Designing a small helical binder for a nucleotidyl transferase domain

The most distinctive residue at this site is a phenylalanine that sits on a strand, offering an aromatic surface beside a heavily charged helix and an acidic loop. The target is a polymerase nucleotidyl transferase domain-containing protein from the FCB group, and the binder is a 73-residue miniprotein. All structures and binding effects described here come from computer prediction, not from bench experiments.

Target sequence: MKKKTKYLSRLIRLYVNAIDPKTEVILYGSRARGDERPDSDWDILVLTDYSVDLVTERKFRDKLYDLELDTGEPLSIFVYYKNDWQTKQRITPFYENVTREGLRI

Starting binder: MSKKKKFILKKLERFVRRHPEFKEEFEYLKGLAEKGELTLEIVAEVAERMAKRGPLTEKARAFIYIAEKLAEE

Predicted structure:
């Protein structure tokens, strides 16, 4: 893992921990594969251990938006209830890609 | 246009490049943002129009979120 990827992943983990340290965070996409361009998004999947309503989703988006502003790094965020991810999303190409290349951070 | 506003506009553009189903909404909002006329009320109207076609998807909510941040600048 590149030094920048390690550093940003630590910051993402720390910012998410401020909401819920039990939340699983997966880096996927080019930053996880190591074939990113300098302006590539940081693709982030947040998996909660409880149902996600709009208020909860917004809390994670707001916190990680703060990180984007603090660092200037573009983040792309999706938030799922882990159970819904493992059942409802299991058949999607998105689930397959994240399972193949995702890095738990 | 402020540095922060340019950052957010570029973020929305990158999102739409990955999710071209939002291209028409993006071009509309971009035009208003460049003229300093984009408001949260306008973003809410776009979100309401999307919601008439069915419950908003995760992608649509991500688009709306970024659009709201753009409107706040």
């Amino acid at each position: 893992m590149k030094k920048k990827t390690k550093y940003l992943s630590r910051l993402i983990r720390l910012y998410v921990n401020a909401i819920d340290p039990k939340t699983e965070v997966i880096l996927y996409g080019s930053r996880a594969r190591g074939d990113e361009r300098p302006d590539s998004d940081w693709d982030i999947l947040v998996l909660t251990d409880y149902s996600v309503d709009l208020v909860t989703e917004r809390k994670f988006r707001d916190k990680l938006y703060d990180l984007e502003l603090d660092t200037g790094e573009p983040l792309s965020i999706f938030v799922y209830y882990k159970n819904d991810w493992q059942t409802k999303q299991r058949i999607t190409p998105f689930y397959e890609n994240v399972t193949r290349e995702g890095l738990r951070i | 246009m402020s540095k922060k506003k340019k950052f957010i506009l570029k973020k929305l553009e990158r999102f739409v490049r990955r999710h071209p189903e939002f291209k028409e909404e993006f071009e509309y909002l971009k035009g208003l943002a460049e003229k300093g006329e984009l408001t949260l009320e306008i973003v809410a109207e776009v979100a309401e129009r999307m919601a008439k076609r069915g419950p908003l998807t995760e992608k649509a909510r991500a688009f709306i979120y970024i659009a709201e941040k753009l409107a706040e600048e």

The binder meets the target through helices 1 and 4. Every substitution is in the binder, and each variant is built on and compared with the incumbent, the best design so far.

1. Lys11Leu + Arg61Lys. Lys11, in helix 1, forms a salt bridge with target Glu68 and hydrogen bonds to the backbone of target Leu75. Arg61, in helix 4, lies against target Leu54 and pairs with target Glu57. The substitutions yield a binder predicted to grip far less firmly than the incumbent. Leu11 touches target Glu68 and Pro74 but cannot make the polar bonds, while Lys61 only grazes target Glu57. Either loss could be responsible.

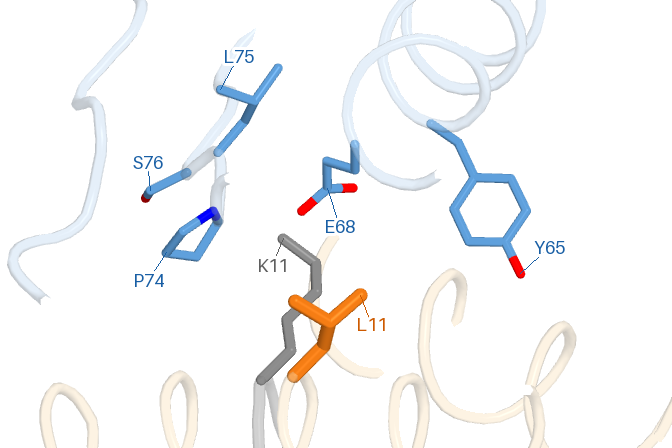
Lys11Leu near target Glu68, Pro74 and Leu75, with the old side chain in gray, the new one in orange and target residues in blue. The close-ups each come from a single predicted structure, whose polar contacts are dashed; a bond that most other predictions lack is treated as absent in the text.

2. Glu58Asn + Glu68Leu + Lys69Arg. In helix 4, Glu58 rests on target Phe78 and Tyr80, Glu68 pairs with target Arg58, and Lys69 pairs with target Asp62 while touching target Tyr65. With these substitutions, the modelled grip is much worse. Asn58 trades Phe78 for a hydrogen bond to the target's Val79 backbone, and Arg69 keeps the lysine's contacts. Leu68 cannot form a salt bridge, making it a plausible but unproven culprit.

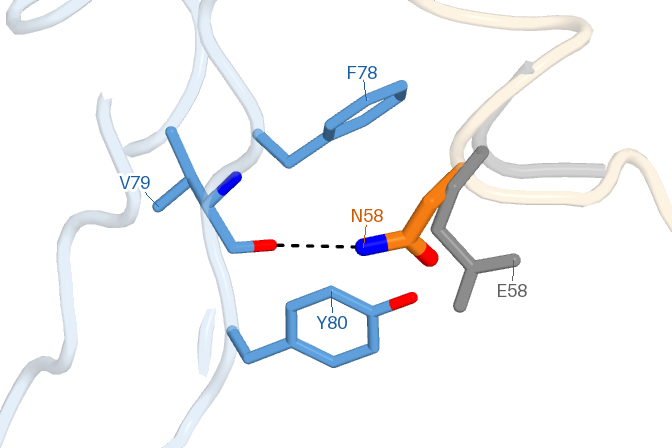
Glu58Asn beside target Phe78, Val79 and Tyr80.

3. Glu68Gly. This changes only the binder glutamate that pairs with target Arg58. For this variant, the interface is predicted to bind far worse, and no reliable binding arrangement emerges. Glycine removes the charge and tends to destabilize helices, and both effects may contribute.

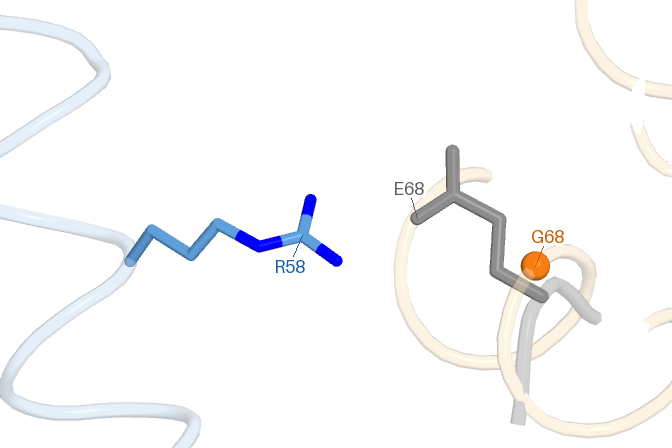
Glu68Gly opposite target Arg58.

4. Phe7Glu + Arg18Met + Glu68Asp. In helix 1, Phe7 leans on target Glu68, and Arg18 forms salt bridges with target Asp41 and Asp43. Binder Glu68 pairs with target Arg58. If tested, this variant is expected to come out far behind the incumbent. Its placement is uncertain, but the chemistry suggests several problems: Glu7 brings acid toward acid, Met18 has no charge, and Asp68 has less reach.

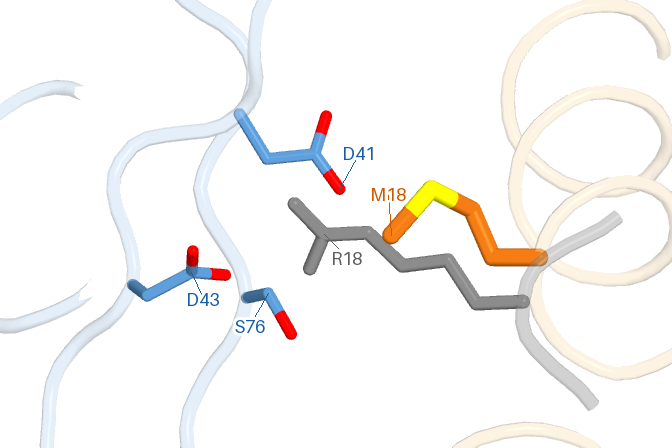
Arg18Met near target Asp41, Asp43 and Ser76.

5. Glu58Ser. The original glutamate lies across the rings of target Phe78 and Tyr80. Serine yields a binder predicted to grip more firmly, and this becomes the incumbent. Ser58 keeps only the Phe78 contact, so added packing is not the explanation. A small neutral residue may sit more comfortably than a carboxylate against aromatic rings and near target Glu57.

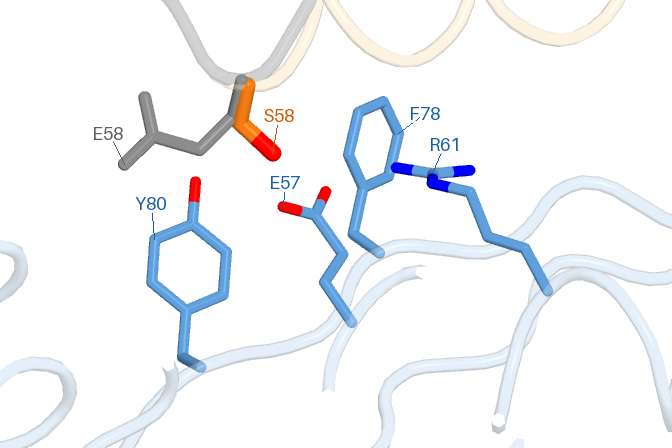
Glu58Ser among target Glu57, Arg61, Phe78 and Tyr80.

6. Tyr65Leu. Binder Tyr65, in helix 4, nestles among target Arg58, Arg61, Asp62 and Tyr65, hydrogen bonding to the Asp62 side chain and the backbone of Arg61 and Asp62. With leucine, the computed grip is much worse. Leu65 makes none of those hydrogen bonds and shifts toward target Leu54 and Glu57, while helix 1 exchanges several contacts. The tyrosine's ring and hydroxyl probably help hold the whole binder in register.

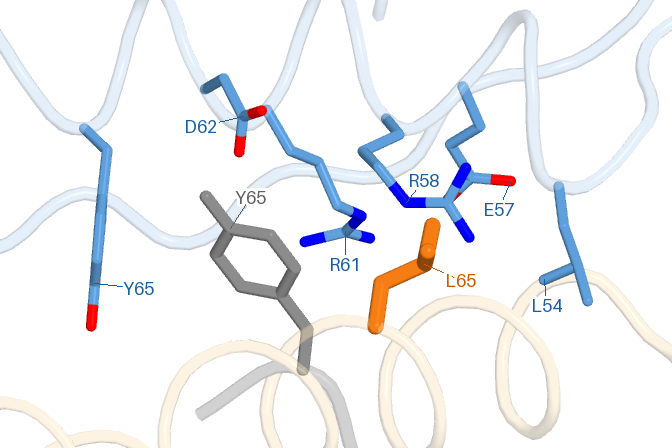
Tyr65Leu with target Leu54, Glu57, Arg58, Arg61, Asp62 and Tyr65.

7. Lys11Arg + Arg61Glu. Lys11 engages target Glu68 and the Leu75 backbone, and Arg61 engages target Leu54 and Glu57. For this variant, predicted binding is far worse. Arg11 preserves the lysine's polar bonds, whereas Glu61 puts a negative charge next to target Glu57. That repulsion is the likelier cause.

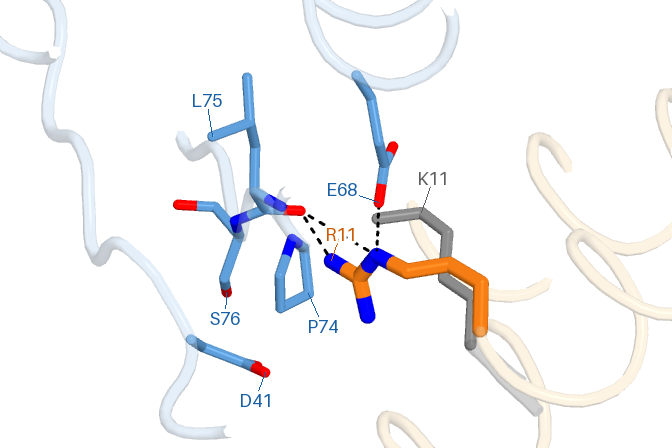
Lys11Arg near target Glu68, Pro74 and Leu75.

8. Arg14Ser + Ser58Trp + Tyr65Trp. Arg14, in helix 1, pairs with target Asp39 and Asp41 and touches target Pro74. Ser58 meets target Phe78, and Tyr65 is hydrogen bonded to the target helix. In a test, this combination should fall far behind the incumbent, according to the prediction. Ser14 makes no lasting contact, and Trp58 stays on Phe78 while binder Lys59 leaves it. Trp65 still bonds to target Asp62 but loses the backbone hydrogen bonds, so the damage may be shared.

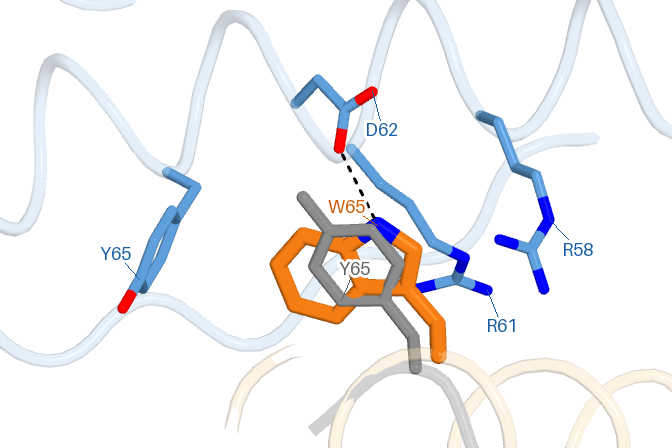
Tyr65Trp among target Arg58, Arg61, Asp62 and Tyr65.

9. Ser58Trp. Here only the serine touching target Phe78 changes. The resulting binder is predicted to grip less firmly than the incumbent. Trp58 contacts Phe78, and its backbone hydrogen bonds to target Arg61. However, binder Lys59 loses Phe78, and binder Arg61 comes close to the like-charged target Arg61. The bulky ring seems to disturb its neighbors.

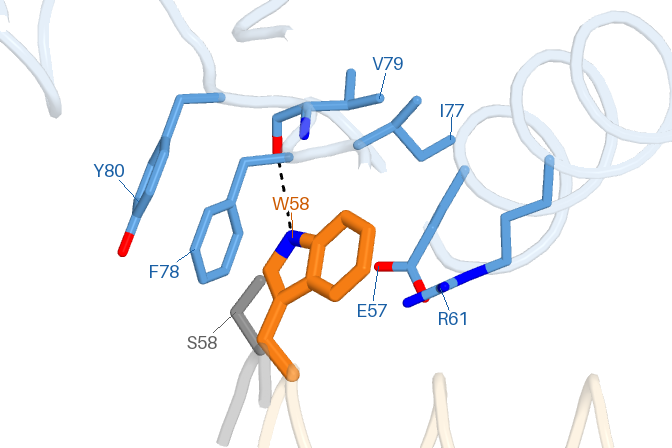
Ser58Trp near target Glu57, Arg61, Phe78 and Tyr80.

10. Ser58Pro. The same serine on target Phe78 is exchanged for a compact, rigid residue. With proline, the modelled grip is about the same, so serine stays. Pro58 touches both target Phe78 and Tyr80, and binder Ile8 gains contact with target Tyr65, with no clear net benefit. Proline is probably tolerated because it sits near the start of helix 4.

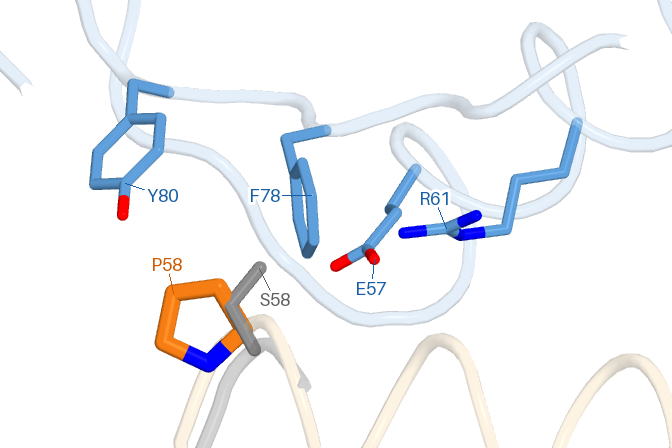
Ser58Pro beside target Phe78 and Tyr80.

11. Arg61Lys. The binder arginine spans target Leu54 and Glu57, forming a salt bridge with the latter. For the lysine variant, the interface is computed to bind far worse. Lys61 still touches Glu57 but loses the salt bridge and the Leu54 contact, and a new hydrogen bond from binder Ser58 to target Tyr80 does not compensate. Positive charge alone is apparently insufficient, and arginine's reach and flat guanidinium group seem to matter. This substitution could by itself explain variant 1.

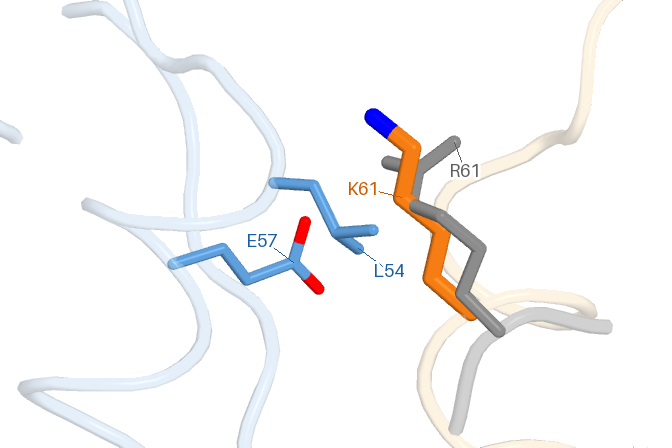
Arg61Lys next to target Leu54 and Glu57.

12. Phe7Tyr + Arg61Tyr + Glu68Lys. In the incumbent, Phe7 covers target Glu68, Leu69 and Gly72, while Arg61 and Glu68 pair with target Glu57 and Arg58, respectively. This variant is expected to finish far behind, and the model cannot place it with confidence. Tyr61 gives up its charge and Lys68 would face an arginine, which could mask any effect of Tyr7.

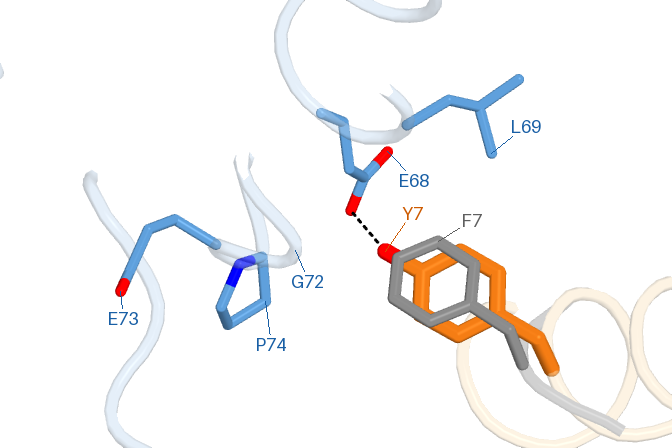
Phe7Tyr near target Glu68, Leu69, Gly72 and Pro74.

13. Lys4Leu + Lys11Tyr + Tyr65Trp. Lys4, in helix 1, touches target Leu69, Lys11 bonds to target Glu68 and Leu75, and Tyr65 sits against the target helix at Asp62. The changes yield a much weaker predicted grip, with no dependable docking geometry. Replacing Lys11 and Tyr65 together plausibly disrupts polar anchors on both binding helices.

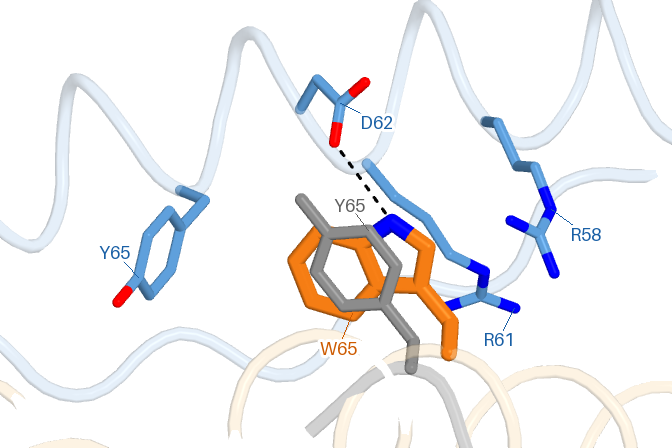
Tyr65Trp beside target Arg58, Arg61, Asp62 and Tyr65.

14. Leu32Tyr + Glu73Gln. Neither Leu32, in helix 2, nor Glu73, at the binder's C-terminus, makes persistent contact with the target. With this pair, the binder is predicted to grip better, and both substitutions carry forward. Tyr32 stays off the interface, Gln73 just brushes target Tyr65, and binder Phe7 gains target Pro74. These small shifts do not clearly explain the gain, and neither substitution can be credited alone.

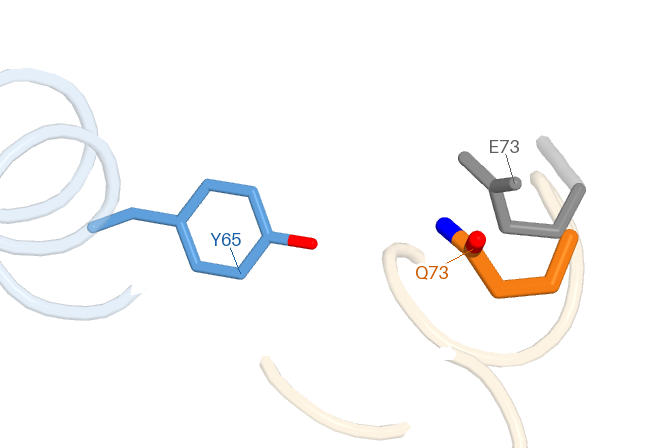
Glu73Gln near target Tyr65.

15. Lys59Leu + Arg61Val + Tyr65Asn. Along helix 4, Lys59 rests on target Phe78, Arg61 on target Leu54 and Glu57, and Tyr65 on the target helix around Asp62. For this variant, modelled binding is far worse and the binder's position is unresolved. Shortening both Arg61 and Tyr65 probably removes the heart of the interface, leaving the effect of Leu59 unknown.

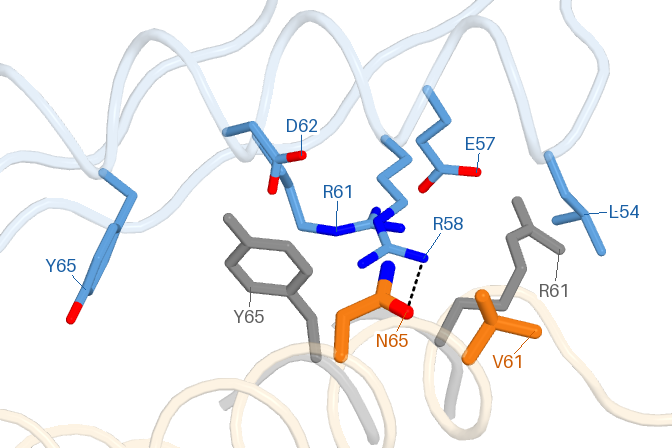
Tyr65Asn and Arg61Val with target Leu54, Glu57, Arg58, Arg61, Asp62 and Tyr65.

16. Phe15His + Ser58Pro. Phe15, in helix 1, only skims target Phe78, which Ser58 also touches. If tested, the pair is predicted to come out about level with the incumbent, which is retained. His15 has no stable contact, Pro58 adds target Tyr80, and binder Arg61 slips off target Leu54. The small gains and losses may cancel.

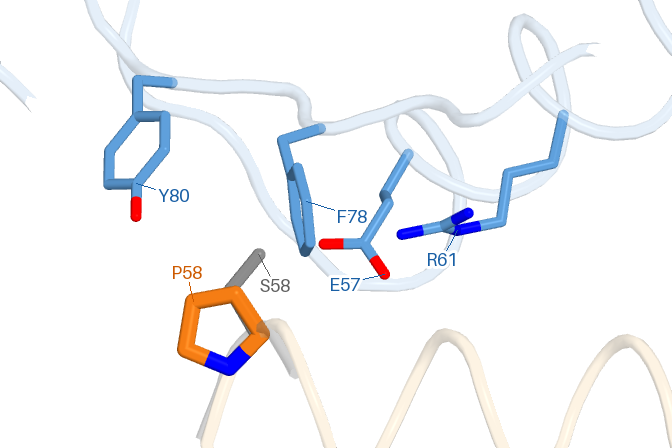
Ser58Pro with target Glu57, Arg61, Phe78 and Tyr80.

17. His19Tyr. This histidine, in the loop after helix 1, hardly reaches target Phe78. Tyrosine yields a binder expected to grip about as firmly, and it is not kept. Tyr19 makes fuller contact with Phe78, but binder Arg18 loses its salt bridge to target Asp41, perhaps offsetting the benefit.

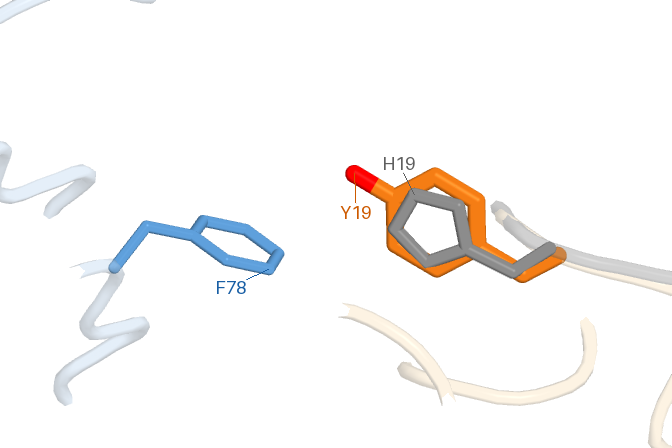
His19Tyr beside target Phe78.

18. Phe7Met + Glu68Lys + Lys69Arg. Phe7 now lies on target Gly72 and Pro74. Glu68 pairs with target Arg58, and Lys69 pairs with target Asp62 while also sitting near that arginine. With these substitutions, the predicted grip is much worse, and no trustworthy complex forms. Reversing the charge at position 68 would crowd positive groups around target Arg58, a likely cause although it is not isolated.

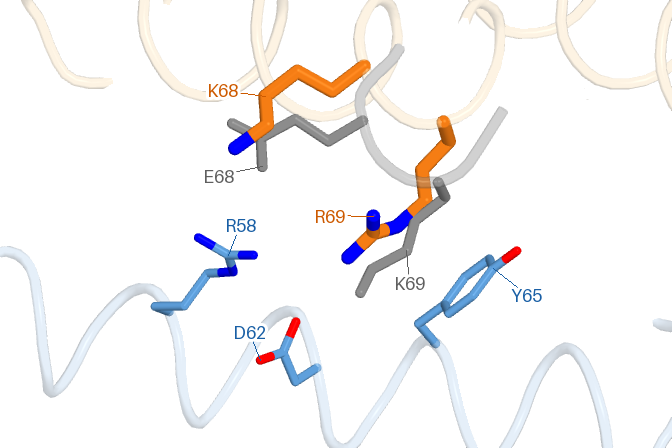
Lys69Arg and Glu68Lys near target Arg58, Asp62 and Tyr65.

19. Ile8Leu + Ala51Glu + Ser58Pro. Ile8, in helix 1, grazes target Tyr65, Ala51 in helix 3 is off the interface, and Ser58 touches target Phe78. For this variant, the interface is predicted to bind better, making it the incumbent. Pro58 meets target Phe78 and Tyr80, and binder Ala62 joins it on Phe78, although binder Arg18 loses target Asp41. Leu8 lightly touches target Tyr65 and Glu68, and Glu51 makes no steady contact. Proline alone was neutral earlier, so the gain can only be assigned to the combination.

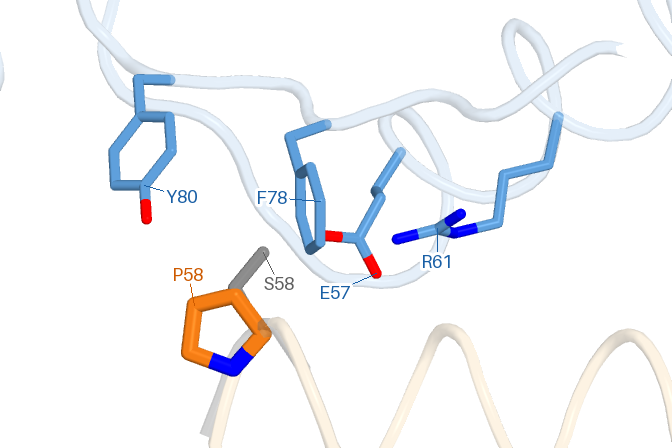
Ser58Pro near target Glu57, Arg61, Phe78 and Tyr80.

The best design overall is variant 19, which differs from the start by Ile8Leu + Leu32Tyr + Ala51Glu + Glu58Pro + Glu73Gln. It is predicted to bind far better than the starting design, with a confidently modelled interface.

Final binder: MSKKKKFLLKKLERFVRRHPEFKEEFEYLKGYAEKGELTLEIVAEVAERMEKRGPLTPKARAFIYIAEKLAEQ

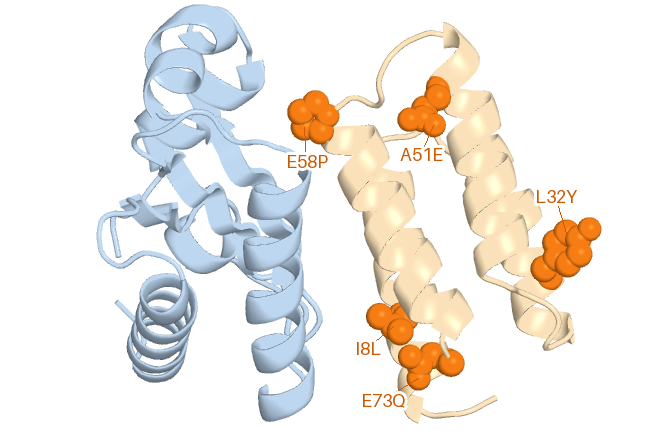
The whole final complex, with the target in pale blue, the binder in pale orange and side chains that differ from the start as orange spheres.

So what does this target want? The predictions favor a helix 4 carrying Arg61 against target Leu54 and Glu57, Tyr65 hydrogen bonded at target Arg61 and Asp62, and Glu68 paired with target Arg58. A single substitution at each of these positions sharply weakens predicted binding, even lysine for arginine. At binder position 58, facing target Phe78 and Tyr80, they favor a small neutral residue such as serine or proline over glutamate or tryptophan.

The best models also keep Phe7 near target Pro74, Lys59 on target Phe78, and positive side chains at binder positions 11, 14, 18 and 69, facing target Glu68, Asp41, Asp43 and Asp62, respectively. Those positions were never changed alone, so the evidence there is weaker. The predictions argue against charge reversals at binder positions 61 and 68, bulk at 58, and trading polar anchors for purely hydrophobic contact.